The site on this target, a DUF1934 family protein from Mycoplasma nasistruthionis, posed a problem of mixed chemistry. Its strands and loops set acidic side chains among threonines, asparagines, aromatic rings and prolines. A binder had to cover the nonpolar patches while replacing the water around any polar groups it buried.

Target sequence, possibly a single domain of the protein: MNNKIKFKSVFTTLHDNKQQIIQFDAPLTIEEYPEEGFKQLIFNEPKLNQKNIIELYDNKAIFYTDNTTVELLQEGFGDVTINLTVPNNPNPIVMNWFTKVQEFTVSSNYLNFKYQMYSDKDTEAHTEFDLQIEIYQTEAN

The starting binder was a 115-residue nanobody that could not be placed on the target with confidence. Its sequence was: QVQLVESGGGLVQAGGSLRLSCAASGFTVRRYNMYWYRQAPGKEREWVAAIKKFTTDTEYADSVKGRFTISRDNAKNTVYLQMNSLKPEDTAVYYCYVVGRGQYWGQGTQVTVSA

The two are predicted to dock like this:
């Protein structure tokens, strides 16, 4: 049996209401860490072949890509770290943003996260996200 | 809270070897890209090596390729820099660096390579 992920993220920049959709299916590796209270969903985004790791807990989810970490907390603000590379500068440039979750659903085969992202906790949200993840299986050859 | 503590620096003759350690607390080294930087007296700080989160993928500055190896021991929550074939121009304070919920630097460890 081969695990697969169906990933759909609809995100809206609130300044101009521009909406973008990222949607794909990909092979999925699931690693269980029951003594530590989480599992990892590991997959590559297929257009850029970018590795994604999602650490799932009952009350939070942490998304890792090569240059970003996005924390979604069921309660309160989560942290976002974005590493940026600037040509001719040997030091990385780092942006720190925040998330606030509006909907947090974690089940065995379905995840839904509705959240906002903020450059500053005391200002209005920059972007809204509606992320839906389905885990399914196909027959191995 | 995040803390990085380097150790293993010292005085060594050219051609020798040292292994630096960066013990981390307040986060798990597996989950973040980890970096070594160095700064020689009177020079700007420069990147030396990186190890990518969740993998053994590594990257090195041209000046150290083939001589230095970055590695990670997840069980000890520690990152290493194995430095071989040391040259006087490797003399610097070496810093461990991570980006998490902020930018964090260790205190640095002095490496001095004598002719």
């Amino acid at each position: 049996m081969n695990n697969k992920i169906k990933f759909k993220s609809v995100f809206t920049t609130l300044h101009d209401n521009k909406q973008q959709i990222i949607q794909f299916d990909a092979p999925l590796t699931i690693e269980e860490y029951p003594e530590e209270g989480f599992k990892q969903l590991i997959f590559n985004e297929p257009k850029l072949n970018q590795k994604n790791i999602i650490e799932l807990y009952d009350n939070k989810a942490i998304f890792y890509t090569d240059n970003t970490t996005v924390e979604l907390l069921q309660e309160g603000f989560g942290d976002v770290t974005i590493n940026l590379t600037v040509p001719n500068n040997p030091n990385p440039i780092v942006m720190n943003w925040f998330t606030k979750v509006q909907e947090f659903t974690v089940s065995s085969n379905y995840l839904n996260f509705k959240y906002q992202m903020y450059s500053d906790k005391d200002t209005e949200a920059h972007t809204e996200f509606d992320l839906q993840i389905e885990i399914y299986q196909t027959e191995a050859n | 809270q995040v803390q990085l503590v380097e150790s293993g620096g010292g005085l060594v003759q050219a051609g020798g070897s040292l292994r630096l350690s960066c013990a981390a607390s307040g986060f798990t080294v597996r989950r973040y890209n980890m970096y070594w930087y160095r700064q020689a007296p009177g020079k700007e700080r420069e990147w030396v090596a990186a190890i990518k989160k969740f993998t053994t993928d590594t990257e090195y500055a041209d000046s150290v390729k083939g001589r230095f190896t970055i590695s990670r021991d997840n069980a000890k929550n520690t990152v290493y820099l194995q430095m071989n074939s040391l040259k006087p121009e490797d003399t610097a304070v070496y810093y461990c660096y991570v980006v998490g919920r902020g930018q964090y630097w260790g205190q640095g460890t002095q490496v001095t390579v004598s002719a």

Residues are numbered sequentially along each chain, not by an antibody scheme. All structures, and all judgments of whether a mutation helped, hurt or left binding alone, came from computation rather than measurement.

## Variant 1: K53R

K53R, in CDR2, was predicted to boost binding. The nanobody now had a credible pose, with R53 lying against target Y64 and hydrogen bonding to target T69 and the backbone of T65 and T68. Arginine's flat guanidinium group offers more hydrogen-bond donors than lysine's amine, which probably suited this polar pocket. The mutation was kept.

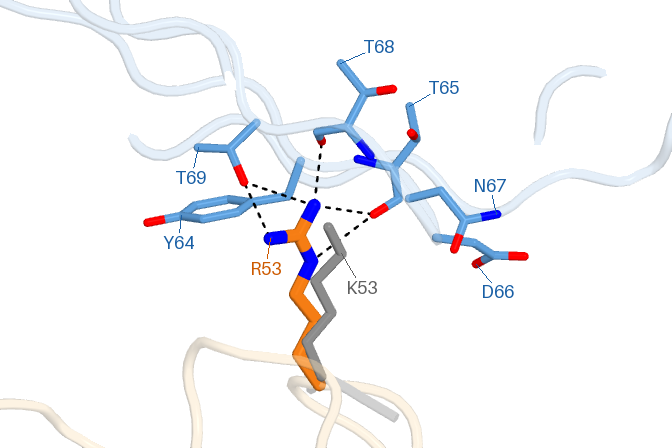
K53R beside target Y64 through T69, with the old side chain gray, the new one orange and target residues blue. Here and below, any dashes link polar atoms that lie close in one sampled model; the description keeps to bonds found in a majority of the models.

## Variant 2: F54H and V99T

With F54H in CDR2 and V99T in CDR3, computed binding went down sharply, and no reliable pose remained. Binder F54 had rested on target I53 and Y64, and V99 on target N83 and V94. Both mutations put polar groups into these packing positions, a plausible cost that could not be assigned to either alone. Both were dropped.

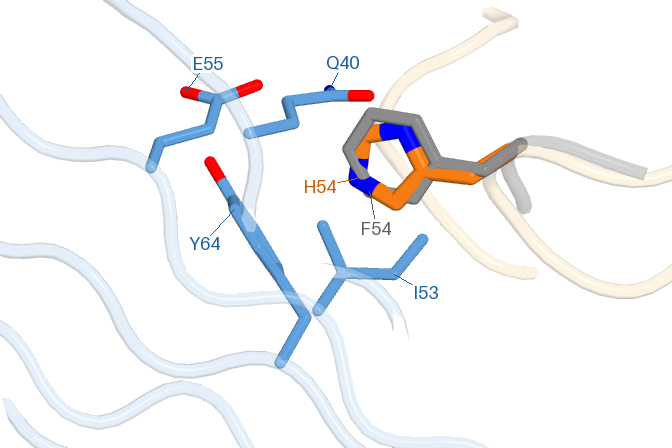
F54H, overlaid on the earlier design's pose, near target Q40, I53, E55 and Y64.

## Variant 3: R31K

R31K, in CDR1, made a much poorer predicted binder than the best design so far. R31 had formed a salt bridge with target E55, whereas the variant could not be positioned with confidence. Lysine preserves the charge, so the old contact did not explain so large a loss. The variant was discarded.

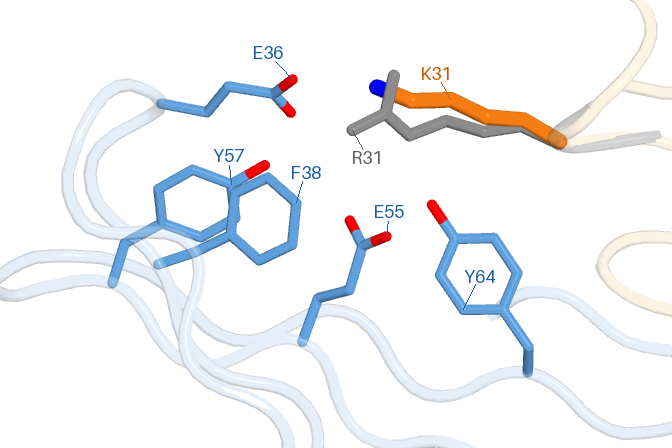
R31K, superimposed on the earlier design's pose, with target E36, F38, E55, Y57 and Y64.

## Variant 4: R31K and R101K

Predicted affinity was higher when R31K was combined with R101K in CDR3. K31 retained the salt bridge to target E55 and also leaned on target Y64. R101 had paired with target E71 and D79, while K101 in this model paired only with D79. Since R31K alone had fared badly, its effect evidently depended on position 101, for reasons the contacts did not show. Both mutations were carried forward.

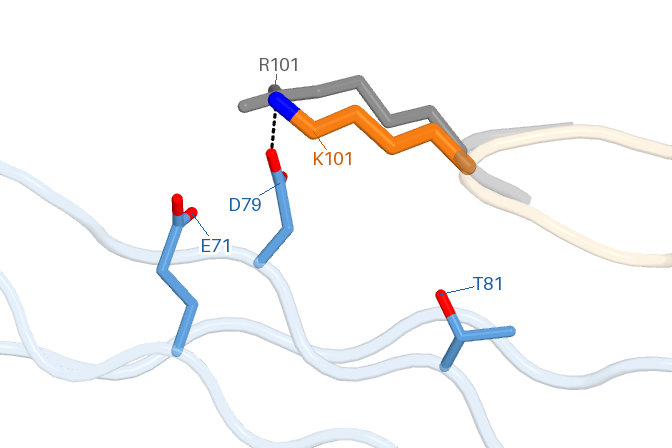
R101K next to target E71, D79 and T81.

## Variant 5: T55S

T55S, in CDR2, left computed binding about the same. Binder T55 had only grazed target K51, and serine made no lasting contact, so the lost methyl group seemed to matter little. Threonine stayed.

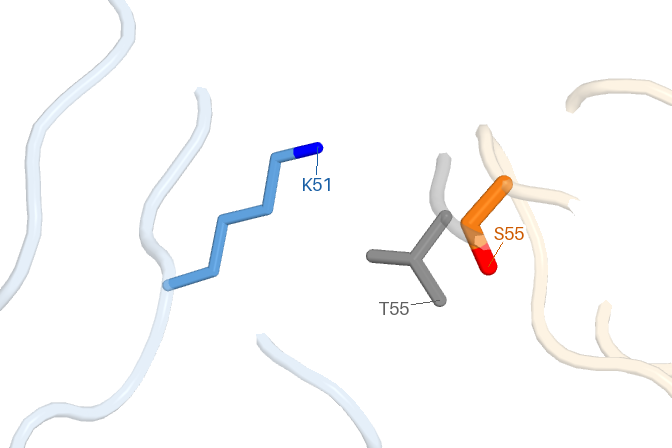
T55S alongside target K51.

## Variant 6: G100E

The CDR3 mutation G100E was predicted to strengthen binding. Glycine's backbone hydrogen bond to target T81 gave way to a glancing contact, while elsewhere binder Y35 came to rest on target T85. The benefit may have been indirect, since replacing glycine restricts a loop's flexibility. E100 joined the best design so far.

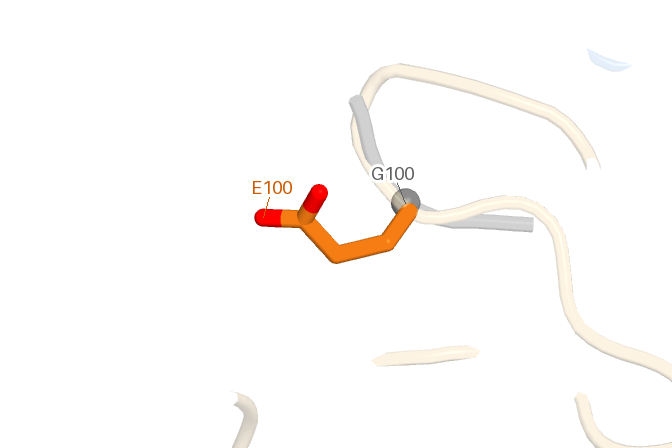
G100E, with no target residue close enough to be drawn.

## Variant 7: Y97N

Computed binding fell steeply with Y97N in CDR3. The tyrosine had packed against target P92, which asparagine hardly reached. Binder V99 picked up contact with that proline, but K31 left target Y64 and K101 lost its hold on target D79. Aromatic rings stack well on proline, and removing this one apparently unsettled the wider interface. Y97 was retained.

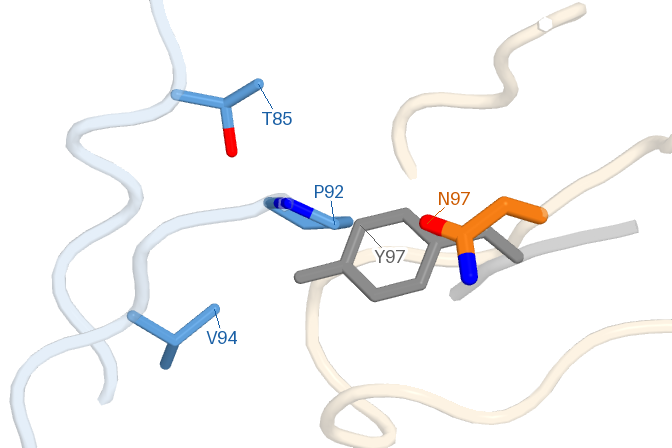
Y97N near target T85, P92 and V94.

## Variant 8: Y32N and K101R

Y32N in CDR1, together with K101R, made little difference to predicted affinity. Neither residue at binder position 32 engaged the target steadily. K101 by now bridged target E71 as well as D79, and arginine did the same, suggesting that either positive side chain could serve here. Neither mutation was adopted.

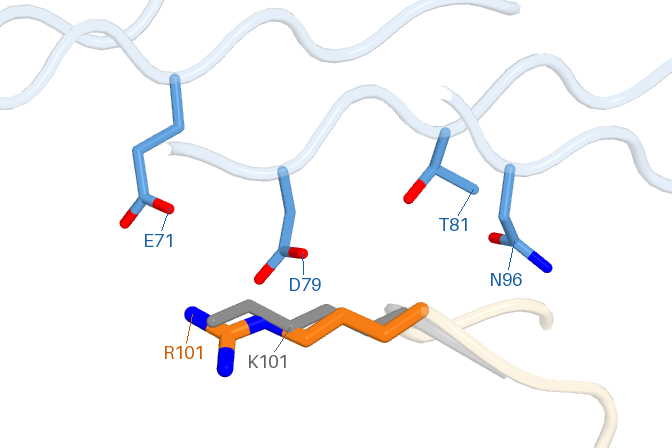
K101R with target E71, D79, T81 and N96.

## Variant 9: V99L

V99L was predicted to diminish binding. Leucine kept valine's contacts with target N83 and V94 and extended to T81, while binder K52 gained packing against target D66. These additions did not account for the decline, though the compact, beta-branched valine may simply have fitted better. Valine remained.

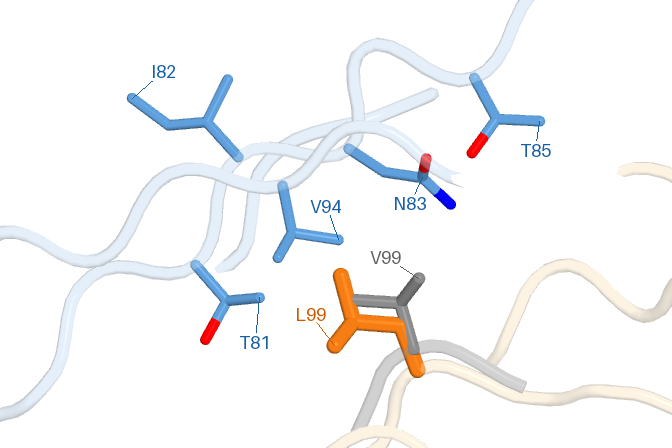
V99L among target T81, I82, N83, T85 and V94.

## Variant 10: R53N and Y97Q

The pair R53N and Y97Q gave a poorer predicted binder. Of arginine's contacts, N53 kept only the hydrogen bond to the backbone of target T65, and Q97 merely brushed target P92. Binder Q103 settled against that proline, but K52 lost its salt bridge to target D66. Either smaller side chain could have been responsible, and both were set aside.

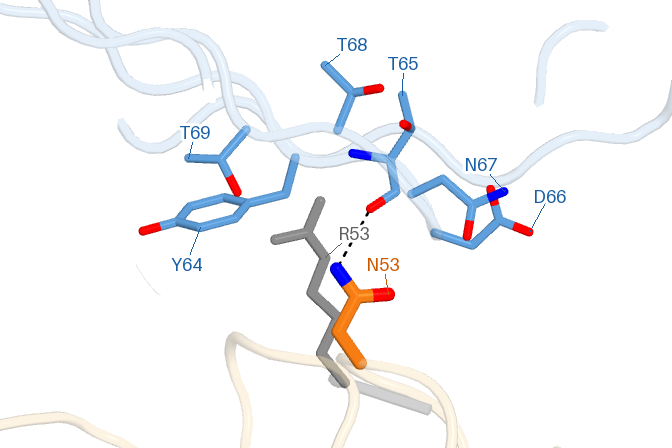
R53N beside target Y64 through T69.

## Variant 11: E100D

Predicted affinity was lower with E100D. Aspartate lost even the light touch on target T81. Elsewhere, binder K31 and Y35 came away from target Y64 and T85, and binder N33 lost its hydrogen bond to target N67. With the charge unchanged, side-chain length or backbone preference probably mattered, perhaps through the shape of CDR3. Glutamate stayed.

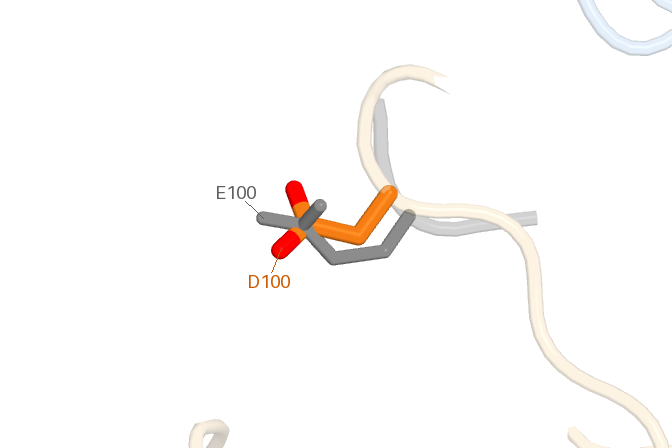
E100D, with no target residue near enough to show.

## Variant 12: N33D

With N33D in CDR1, computed binding went up. Asparagine had hydrogen bonded to target N67 and the backbone of D66, whereas aspartate only skimmed target N83. Binder K52 took over the bond to the D66 backbone. The exchange did not clearly explain the gain, although the new negative charge may have helped orient nearby basic residues of the binder. D33 was carried forward.

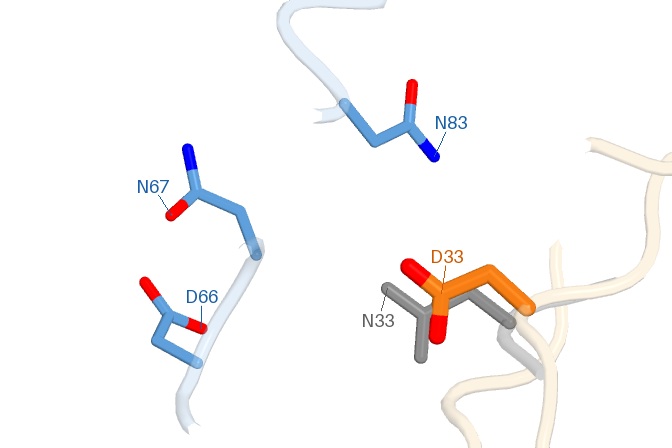
N33D near target D66, N67 and N83.

## Variant 13: R53T and V99Y

R53T with V99Y was predicted to weaken binding greatly, and left no trustworthy pose. Threonine was probably too short to reproduce arginine's contacts with target Y64, T65, T68 and T69. Tyrosine added considerable bulk where valine had met target V94. The two effects could not be separated, and neither mutation was kept.

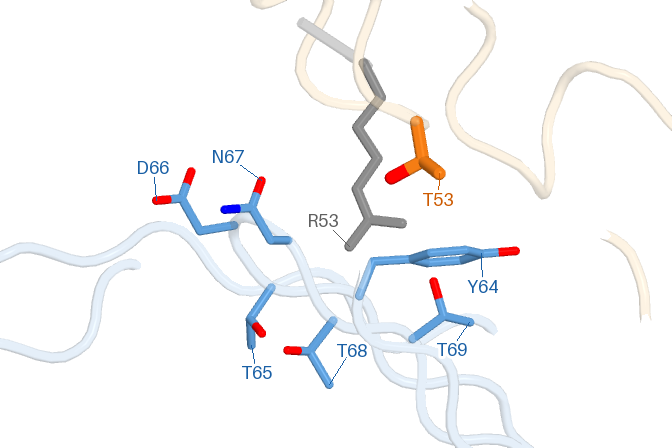
R53T with target Y64 through T69.

## Variant 14: T56D

Predicted affinity was essentially unchanged by T56D in CDR2. Neither side chain held a steady contact with the target, so the added charge presumably faced solvent. The best design so far kept T56.

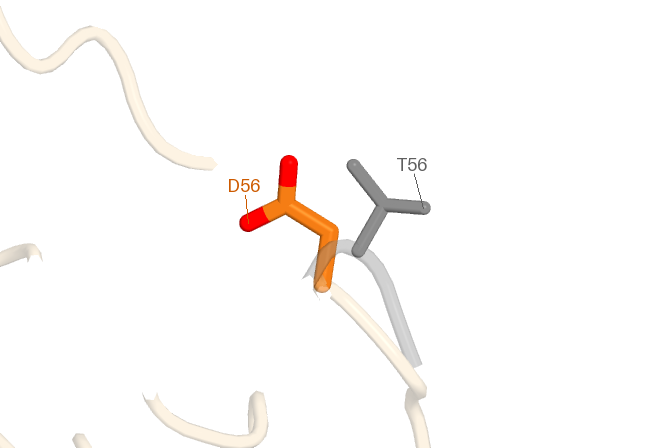
T56D, with no target residue within drawing range.

## Variant 15: Y32N and G102R

Y32N, paired with G102R in CDR3, produced a better predicted binder. Neither position made persistent contact with the target before or after. However, binder Q103 gained a hydrogen bond to the backbone of target P92, and R53 switched a backbone bond from target T65 to D66. An indirect effect on the loops seemed likely, but neither mutation had been tested alone. Both were kept.

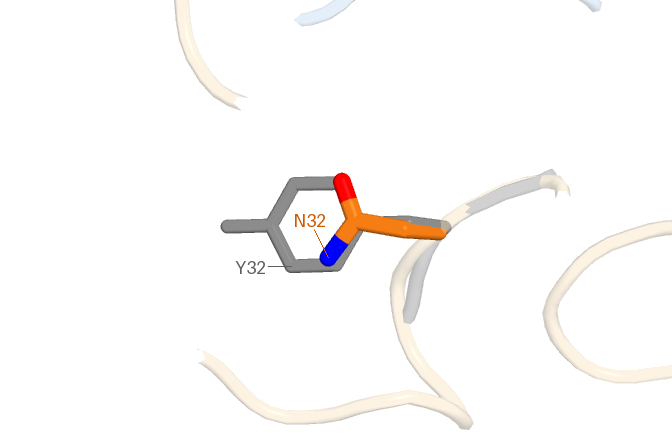
Y32N, with no target residue close enough to appear.

## Variant 16: R53Y

R53Y was predicted to diminish binding severely. Tyrosine still lay against target Y64 and reached target I53 and Q40, but gave up arginine's hydrogen bonds to target D66, T68 and T69. Binder R30, K31 and F54 found new partners in target E36, Y57 and K51, respectively, while contacts from binder K31 to Y64, Y35 to T85 and K52 to the D66 backbone disappeared. Ring packing apparently could not replace the hydrogen-bond network, and arginine stayed.

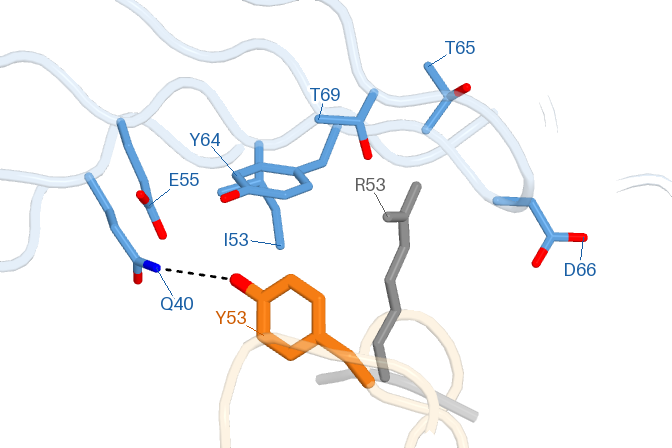
R53Y among target Q40, I53, E55, Y64, T65, D66 and T69.

## Variant 17: K31Y and R53K

K31Y with R53K gave far lower predicted affinity, and the pose became uncertain. Tyrosine could not form K31's salt bridge to target E55, and lysine at binder position 53 restored the residue of the poorly placed starting design. Either could have contributed, and both were dropped.

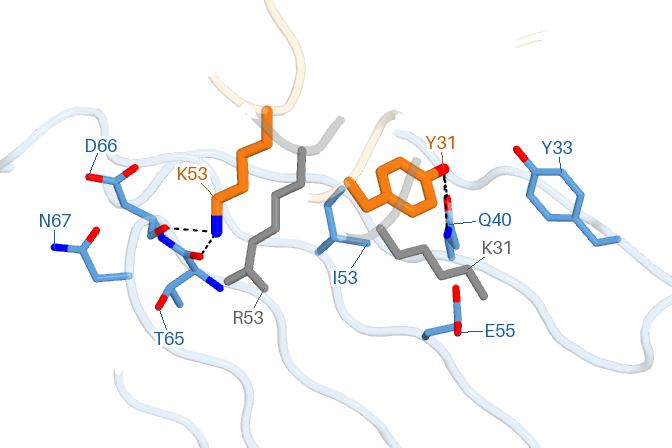
R53K and K31Y with target Y33, Q40, I53, E55, T65, D66 and N67.

## What the target favored

The best design overall was variant 15, carrying R31K, Y32N, N33D, K53R, G100E, R101K and G102R. It had a confidently modelled interface and was a far better predicted binder than the start.

Final sequence: QVQLVESGGGLVQAGGSLRLSCAASGFTVRKNDMYWYRQAPGKEREWVAAIKRFTTDTEYADSVKGRFTISRDNAKNTVYLQMNSLKPEDTAVYYCYVVEKRQYWGQGTQVTVSA

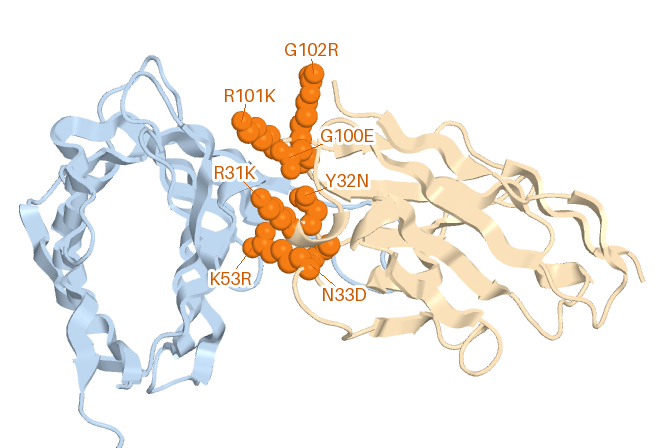
The final complex, with the target pale blue, the binder pale orange and side chains that differ from the start as orange spheres.

The predictions favored arginine at binder position 53, lying on target Y64 and hydrogen bonding to target D66, T68 and T69. Every variant with another residue there fared worse. They also favored positive side chains opposite the target's acids: binder K31 at E55, K52 at D66, and lysine or arginine at 101 facing E71 and D79. The choice between lysine and arginine depended on context.

Nonpolar packing supplied much of the rest. Binder F54 covered target I53 and Y64, and a compact V99 met target N83 and V94. Binder Y97, with framework Y37 and W105, surrounded target P92, while binder Y35 and W47 rested on target T85 and P87.

Binder positions 55 and 56 tolerated the mutations tried, whereas D33 and E100 were preferred despite scarcely meeting the target. The predictions argued against replacing R53, putting polar side chains at the nonpolar packing positions, enlarging V99 or shortening E100.